# Worked Problems at a Lysine-Marked Site on a PqqD Family Protein

## The site and the starting design

Lys71 is the residue to learn first. It sits on a helix of the target, a PqqD family protein from Treponema pedis, between His70 and Ile72, with Lys73 close behind. This stretch is rich in positive charge. Near it lies a greasy patch that includes Tyr30, Phe75, Leu79 and Leu82, and acidic residues such as Glu36, Asp77 and Glu78 are scattered around both.

Target sequence: MNLKEYVLFRFEEKLNETCLIFDLKNYKCYTVGKDEYIILKGIQDNQPMKYLASMLKHSYENYTQSEIEHKIKTFIDELVNLDLIEV

The binder is a nanobody, numbered here sequentially along its chain rather than by an antibody scheme.

Starting binder sequence: QVQLQESGGGLVQPGGSLRLSCAASGRTFSRYTMGWFRQAPGKGREFVASISASGGFPDYTDSVKGRFTISRDNAKNTMYLQMNNLKPEDTATYYCARIRALNLRISAENAEHWGQGTQVTVSS

Backbone model:
Amino acid sequence: MNLKEYVLFRFEEKLNETCLIFDLKNYKCYTVGKDEYIILKGIQDNQPMKYLASMLKHSYENYTQSEIEHKIKTFIDELVNLDLIEV
Amino acid sequence: QVQLQESGGGLVQPGGSLRLSCAASGRTFSRYTMGWFRQAPGKGREFVASISASGGFPDYTDSVKGRFTISRDNAKNTMYLQMNNLKPEDTATYYCARIRALNLRISAENAEHWGQGTQVTVSS
């Protein structure tokens, strides 16, 4: 899966670890957090689902690996629905 | 403009069942994760259940797992919450809301376009 060519994202450590997602095709911006940035960076780097979930484990200590993968799949489903990713 | 309207609440005895509906207007329903929240008197709105845009990824708070089932029908712009084996602690006003896009954590702070709520009372 690949982010669409018109999608950019930027991590803003100085803005309370905010990640901005820019949809340059539709002129939209989404404000998300550090965990979403980790997923986007991992997708950009072609990381497998298990690796993405393991990187989020410290943020989701009360969740199993499978539950974290479920959350990532929901996030990817939203990216597909917003036309921000090609799967 | 999105408008949400909950229905299906009522008074039931412990162990009973209710099915809540959330009817949405506008074209945004099928594109977003939707959620159910509840608010008991004197408390904030707490997460109950959510369902992804496609309907493939339901999620639940621990206290309702195995008892509640969320579903959606995107053709009808409607989300449902089937509540089985109801307990007195489930008593609350139930709200549906659209979840702000691309947020992994679902909470009242990232929910928007709230409905007016429907009362569920579980009492002997």

All structures and binding outcomes here are computed, not measured; whether any design really binds is unknown.

In the starting model, the binder's CDR2 places Asp59 in a salt bridge with target Lys71, Ser54 in a hydrogen bond with target Asp77, and Phe57 against target His70, Lys73, Thr74 and Asp77. CDR3 brings Leu102 to the greasy patch and Leu104 to target Asp35, Glu36, Ile39, Lys71 and Phe75. CDR1 adds a backbone hydrogen bond from Arg31 to target Asn81, although Arg31 also sits near the like-charged target Lys28.

Each problem changes the running best, which at first is the starting design.

## The outer part of CDR3

Would Arg105 to Lys, in CDR3, tighten or loosen the grip on the target?

Result: Neither, likely; the predicted grip is about the same, and the running best stays as it is. Arg105's side chain hydrogen-bonds to the backbone of target Ser59 and packs against target Tyr60. Lys105 keeps the positive charge but loses both contacts, making only a faint one with target Glu36. The model seems to ask little of Arg105's contacts here.

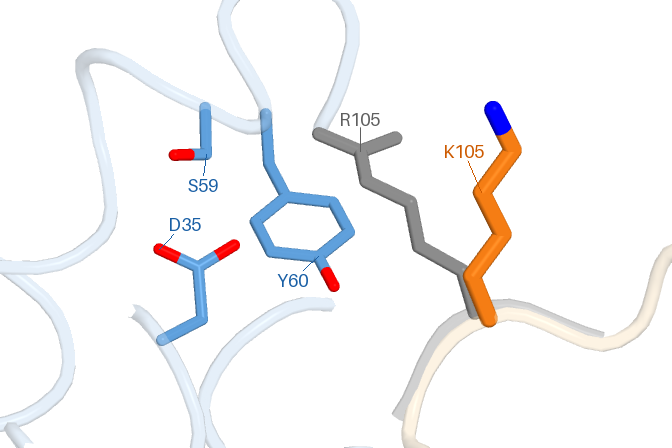
Close-up of Arg105 to Lys, with the old side chain in gray, the new one in orange and target residues Asp35, Ser59 and Tyr60 in blue. Each close-up shows one of several predicted models, with close polar atoms joined by dashes; the text follows the consensus of the predictions, so the two can differ.

Would the variant carrying two CDR3 mutations, Ala101 to Pro and Ser107 to Thr, bind the target weaker than the running best, or stronger?

Result: Stronger, most likely; the predicted gain is plain, and both mutations carry forward into a new running best. Yet the contacts hardly move. Ala101 packs on target Tyr30, and so does Pro101. Residue 107 has no steady target contact as Ser or as Thr. The contacts therefore don't explain the gain, and because the two mutations arrive together, neither can claim it.

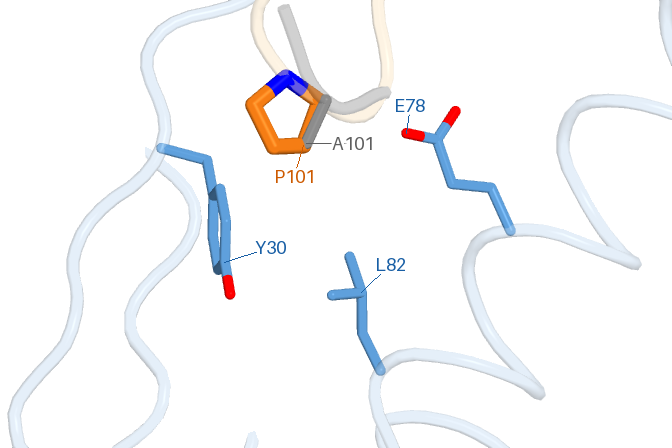
Close-up of Ala101 to Pro, with target residues Tyr30, Glu78 and Leu82.

Consider Glu112 to Asp, near the end of CDR3: does it leave the target bound more firmly than the running best does?

Result: No, just as firmly, by prediction, so the running best is unchanged. Neither Glu112 nor Asp112 makes a steady contact with the target. The mutation shortens the side chain but keeps its negative charge, a small change at a position that appears to sit outside the working interface.

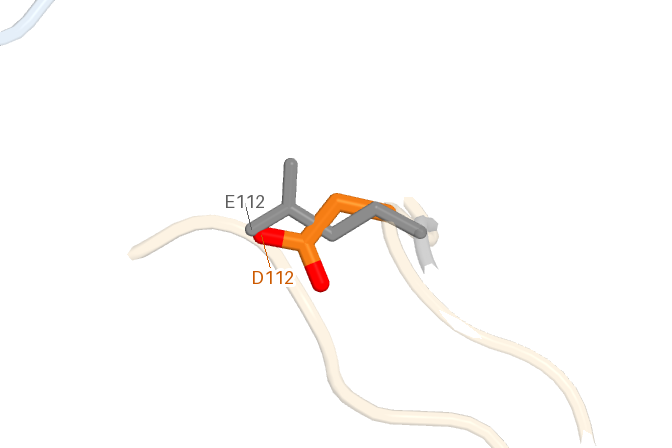
Close-up of Glu112 to Asp, where no target residue is close enough to be drawn.

Would Arg105 to Asn tighten or loosen the grip on the target?

Result: Neither, likely; the variant is predicted to be roughly level with the running best, which stays. Arg105's hydrogen bond to the backbone of target Ser59 disappears. Asn105 instead hydrogen-bonds to target Tyr60 and Lys71 and still packs on Tyr60, while the backbone of neighbouring Leu104 gains a hydrogen bond to Lys71. A plausible reading is that one set of polar contacts replaces another, with little net effect.

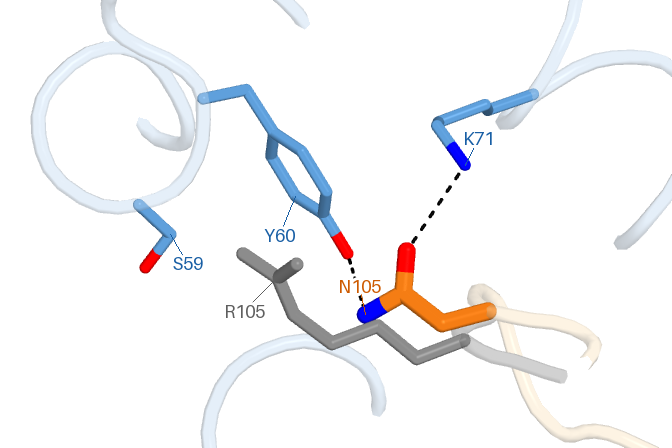
Close-up of Arg105 to Asn, with target residues Ser59, Tyr60 and Lys71.

## The greasy patch and its neighbours

Would the variant with Ser54 to His in CDR2 and Leu102 to Arg in CDR3 bind the target weaker than the running best, or stronger?

Result: Weaker, most likely, and by a large predicted margin; the running best stays. Before the change, Ser54 has only light contact with target Asp77 and Asn81. Leu102 is far busier, packing on target Tyr30, Phe75, Glu78, Leu79 and Leu82, with a backbone hydrogen bond to Glu78. The variant gives no reliable model of the complex, so its new contacts can't be read. A charged arginine suits a greasy patch poorly, which may contribute, but this pair alone can't divide the blame.

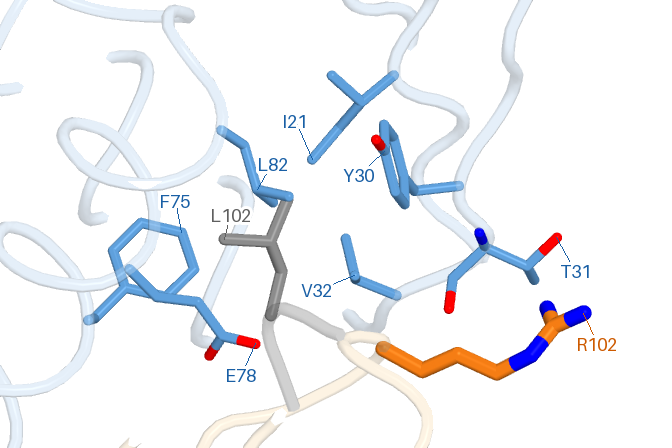
Close-up of Leu102 to Arg, with the variant laid onto the earlier design's pose and target residues Ile21, Tyr30, Thr31, Val32, Phe75, Glu78 and Leu82 drawn.

Does Asn103 to Ser, in the middle of CDR3, leave the target bound more firmly than the running best does?

Result: No, far less firmly, by prediction, and the mutation is dropped. Asn103 makes only slight contact with target Thr31, Val32 and Glu36. With Ser103, the predicted complex is too uncertain to interpret. Serine is smaller and offers less to touch, but such light starting contacts don't account for so large a drop.

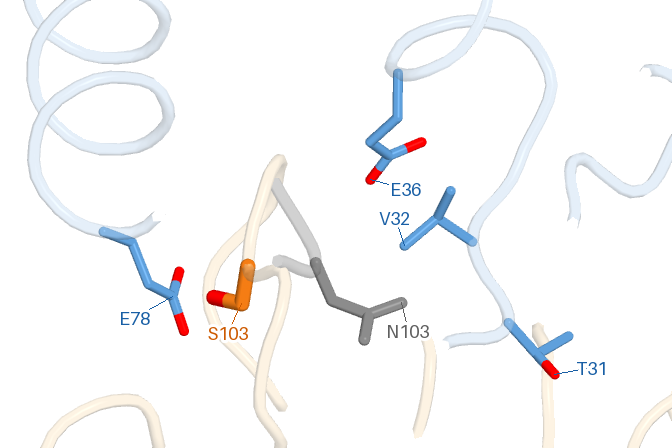
Close-up of Asn103 to Ser, with target residues Thr31, Val32, Glu36 and Glu78.

Would Thr33 to Ala in CDR1, together with Arg105 to Tyr in CDR3, tighten or loosen the grip on the target?

Result: Loosen it, by prediction; the loss is plain and the running best stays. Residue 33 has the same faint contact with target Glu78 before and after. Tyr105 gives up the hydrogen bond to the backbone of target Ser59, gains one to target Asp35 and still packs on Tyr60. On paper that is an even trade, so the contacts don't explain the loss, and the pair doesn't show which mutation causes it.

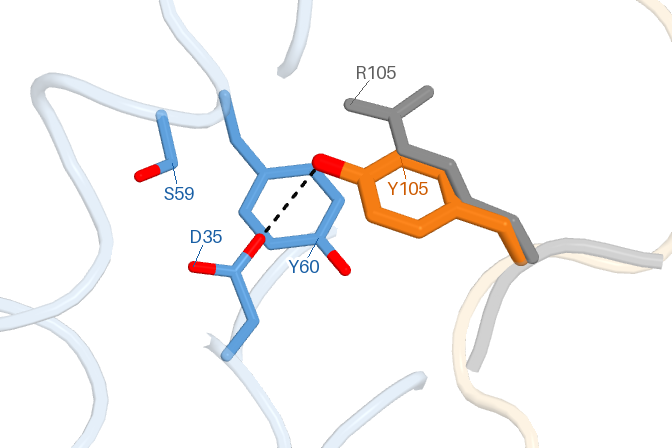
Close-up of Arg105 to Tyr, with target residues Asp35, Ser59 and Tyr60.

Would the Leu104 to His variant bind the target weaker than the running best, or stronger?

Result: Weaker, most likely, with a large predicted loss; Leu104 remains. It packs on target Asp35, Glu36, Ile39, Lys71 and Phe75, and its backbone hydrogen-bonds to Glu36. With His104, no trustworthy arrangement of the two proteins emerges. Histidine is more polar than leucine, so a likely cause is the loss of nonpolar packing against residues such as Ile39 and Phe75.

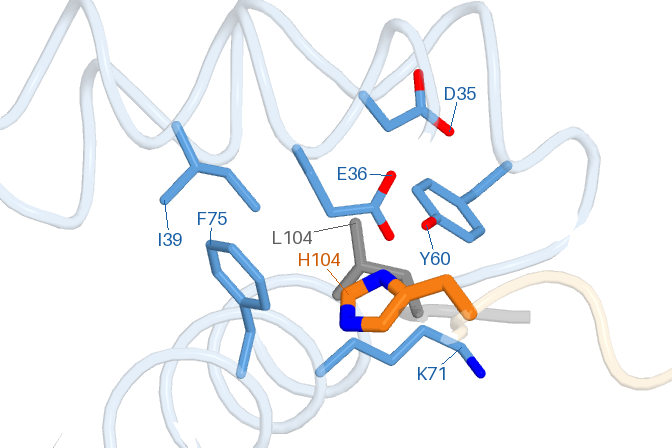
Close-up of Leu104 to His, with target residues Asp35, Glu36, Ile39, Tyr60, Lys71 and Phe75.

## CDR2 and the basic helix

Does Gly55 to Asp, in CDR2, leave the target bound more firmly than the running best does?

Result: Yes, more firmly, by prediction; the gain is plain, and Asp55 joins the running best. Gly55 has no steady target contact. Asp55 forms a salt bridge with target Lys73 and a hydrogen bond with His70. Nearby contacts shift too. Thr33 gains a hydrogen bond to target Glu78, Ser54 packs on Asp77, and Pro101 moves its packing from Tyr30 to Leu82, while Phe57 gives up Thr74 and Asp77. The simplest inference is that a negative side chain suits this positively charged stretch.

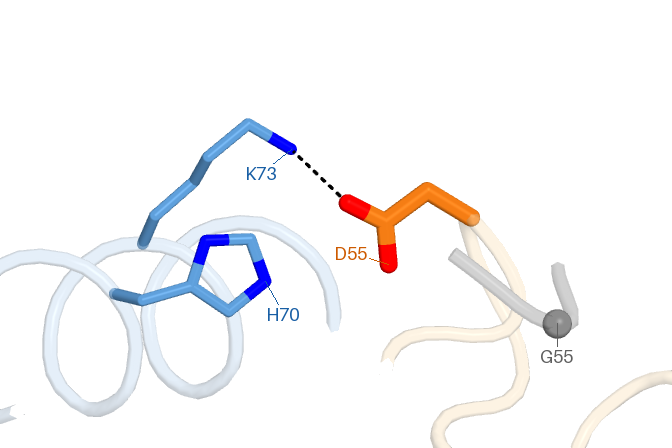
Close-up of Gly55 to Asp, with the old binder laid onto the new pose and target residues His70 and Lys73 drawn.

Would Phe57 to Leu, also in CDR2, tighten or loosen the grip on the target?

Result: Loosen it, by prediction; the loss is plain, and Phe57 stays. Both Phe57 and Leu57 pack on target His70, so the contact survives in name. What goes is the aromatic ring, and a flat ring probably suits histidine better than leucine's smaller aliphatic chain does.

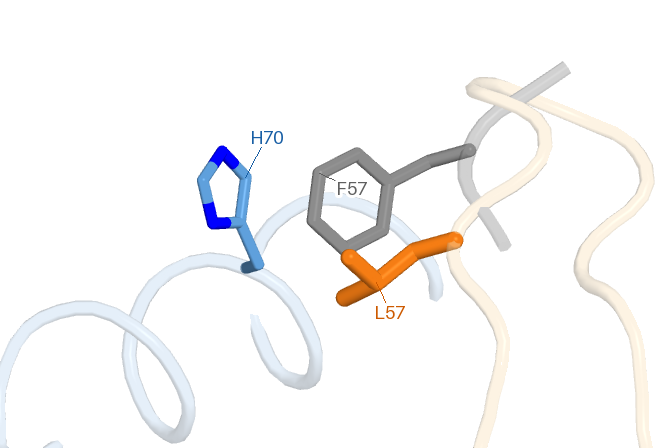
Close-up of Phe57 to Leu, with target residue His70.

Now that Asp55 is in place, would the Arg105 to Lys variant bind the target weaker than the running best, or stronger?

Result: Probably neither; the two are predicted to be roughly equal, and Arg105 stays. This time Lys105 keeps its packing on target Tyr60 and loses only the hydrogen bond to the backbone of Ser59. The positive charge is retained, and the prediction again appears insensitive to this swap.

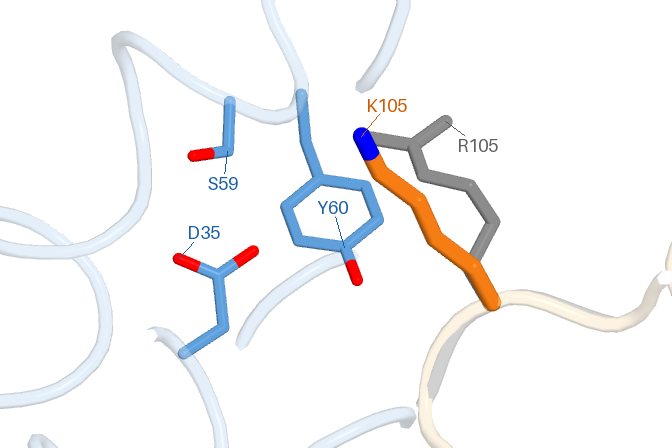
Close-up of Arg105 to Lys, with target residues Asp35, Ser59 and Tyr60.

Does Phe57 to Ile leave the target bound more firmly than the running best does?

Result: No, less firmly, by prediction; the loss is plain and the mutation isn't kept. Ile57 still packs on target His70, as Phe57 does, while Thr33 in CDR1 loses its hydrogen bond to target Glu78. As with leucine, the aromatic ring is gone, which fits the idea that the ring matters beside His70.

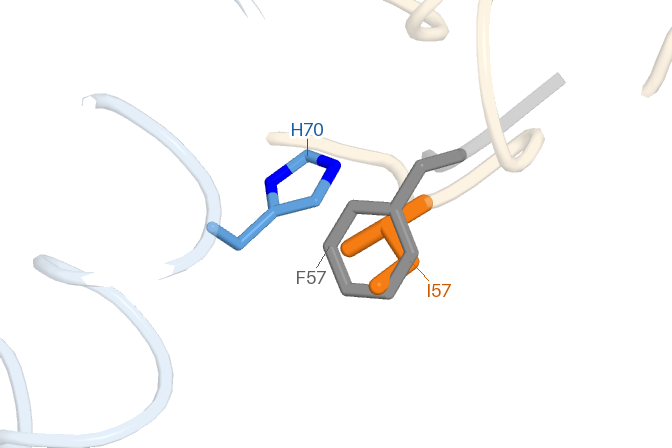
Close-up of Phe57 to Ile, with target residue His70.

## Returning to the patch and the charges

Would Leu102 to Val combined with Arg105 to Lys, both in CDR3, tighten or loosen the grip on the target?

Result: Loosen it, by prediction, and by a lot; the running best stays. Val102 keeps its backbone hydrogen bond to target Glu78 and packs on Tyr30, Val32, Phe75 and Leu79, but it loses the packing on Glu78 and Leu82. Lys105 makes only faint contact with Glu36 and Tyr60. Since Arg105 to Lys alone is neutral on this same background, suspicion falls on Val102, whose smaller side chain probably fills the patch less well.

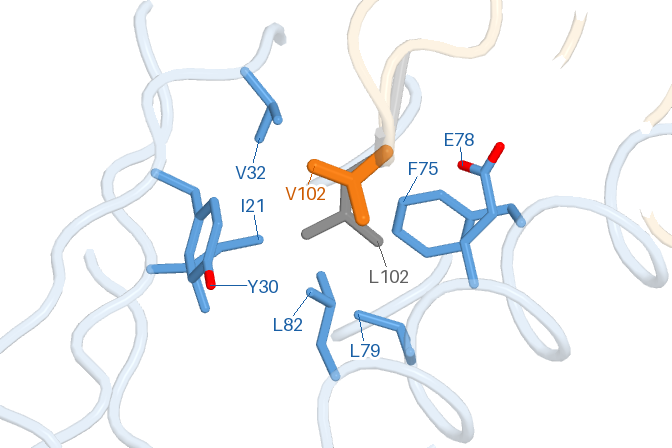
Close-up of Leu102 to Val, with target residues Ile21, Tyr30, Val32, Phe75, Glu78, Leu79 and Leu82.

Would the Asp55 to Asn variant bind the target weaker than the running best, or stronger?

Result: Weaker, most likely; the predicted loss is plain, and Asp55 stays. Asp55's salt bridge with target Lys73 and hydrogen bond with His70 both vanish, leaving Asn55 with slight contact to His70 and Asp77. The two side chains are nearly the same size, so the missing negative charge is the likely reason.

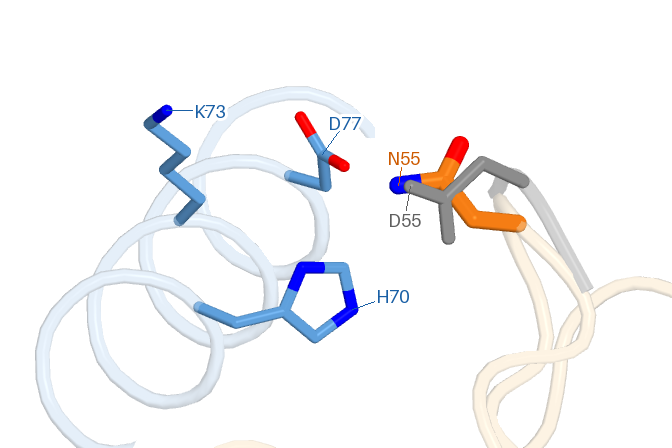
Close-up of Asp55 to Asn, with target residues His70, Lys73 and Asp77.

Does changing two CDR3 leucines at once, Leu102 to Phe and Leu104 to Ala, leave the target bound more firmly than the running best does?

Result: No, far less firmly, by prediction; both leucines remain. Leu102 covers target Tyr30, Phe75, Glu78, Leu79 and Leu82, while Leu104 covers Asp35, Glu36, Ile39 and Lys71. The variant yields no dependable complex, so neither new side chain can be placed. Alanine offers less nonpolar surface than leucine, which may hurt, but the test can't separate the two mutations.

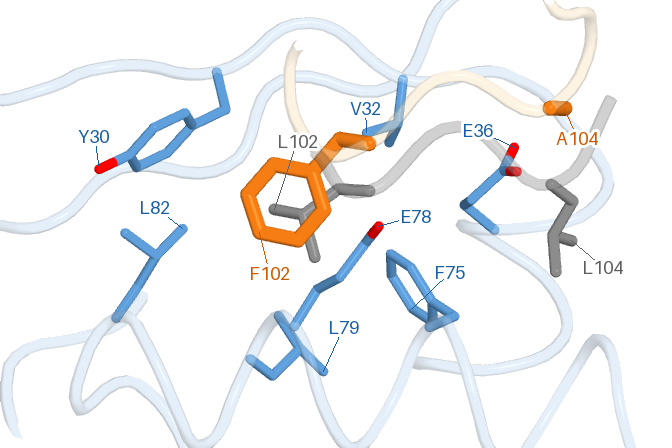
Close-up of Leu102 to Phe and Leu104 to Ala, with target residues Tyr30, Val32, Glu36, Phe75, Glu78, Leu79 and Leu82.

Would Ser54 to His, this time on its own, tighten or loosen the grip on the target?

Result: Neither, likely; the predicted grip is about the same, and Ser54 stays. Ser54 hydrogen-bonds to target Asp77 and packs on it. His54 loses the hydrogen bond but keeps the packing, perhaps because its larger side chain still offers surface. In hindsight, this makes Arg102 the likelier culprit in the earlier pair, though the background has since changed.

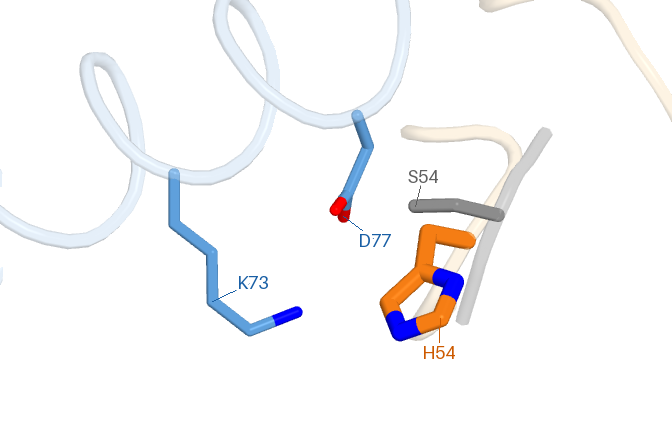
Close-up of Ser54 to His, with target residues Lys73 and Asp77.

Would the Asn103 to His variant bind the target weaker than the running best, or stronger?

Result: Stronger, most likely; the predicted gain is plain, and His103 is carried forward. Asn103 only grazes target Thr31, Glu36 and Glu78, whereas His103 packs on Val32. The larger side chain probably gives this position a firmer contact, in keeping with the poor showing of the smaller serine.

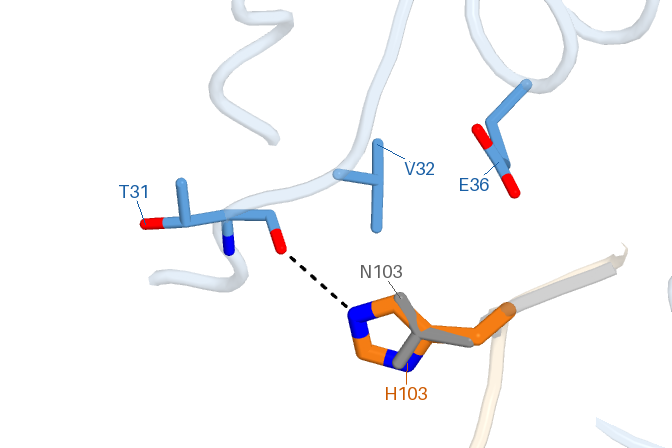
Close-up of Asn103 to His, with target residues Thr31, Val32 and Glu36.

## The finished interface

The overall best is this last variant. It carries Gly55 to Asp, Ala101 to Pro, Asn103 to His and Ser107 to Thr, and its predicted binding is far better than the starting design's.

Final binder sequence: QVQLQESGGGLVQPGGSLRLSCAASGRTFSRYTMGWFRQAPGKGREFVASISASDGFPDYTDSVKGRFTISRDNAKNTMYLQMNNLKPEDTATYYCARIRPLHLRITAENAEHWGQGTQVTVSS

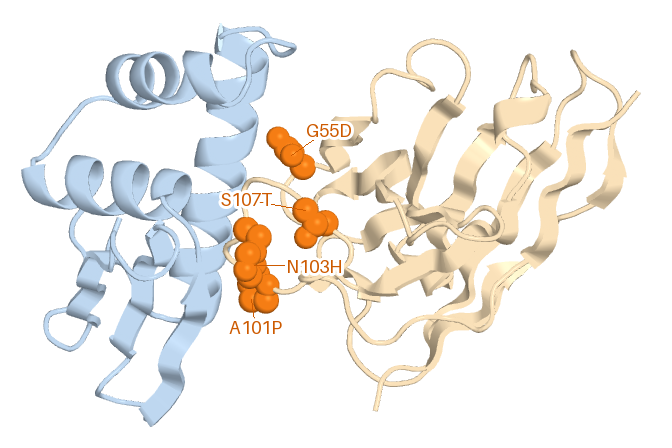
The whole final complex, with the target in pale blue, the binder in pale orange and the side chains that differ from the start as orange spheres.

## What this target wants from a binder

The predictions favor a nonpolar anchor in CDR3. Leu102 serves the patch of target Tyr30, Phe75, Leu79 and Leu82, and every variant that replaces it is predicted to be far worse. Each of those variants carries a second mutation, so the evidence is strong for valine, suggestive for arginine and unresolved for phenylalanine. Leu104 also looks best left alone: histidine by itself is predicted to cost a great deal, while alanine is tested only alongside a change at 102.

Beside the basic helix, the predictions favor negative charge at 55, where aspartate outperforms both glycine and asparagine, and an aromatic ring at 57, where leucine and isoleucine both fall short. Asp59, never varied, keeps its modelled salt bridge with target Lys71 and is sensibly retained.

At 103, the predictions favor histidine over asparagine and disfavor serine. Position 105 is more forgiving: arginine, lysine and asparagine are predicted to be about equal, while tyrosine is tested only with Thr33 to Ala, a pair that does worse. Position 54 accepts serine or histidine, and 112 accepts glutamate or aspartate. Pro101 and Thr107 are favored as a pair, with their separate shares unknown.

The main things to avoid, then, are trimming or polarizing the CDR3 leucines, removing the charge at 55 and giving up the ring at 57.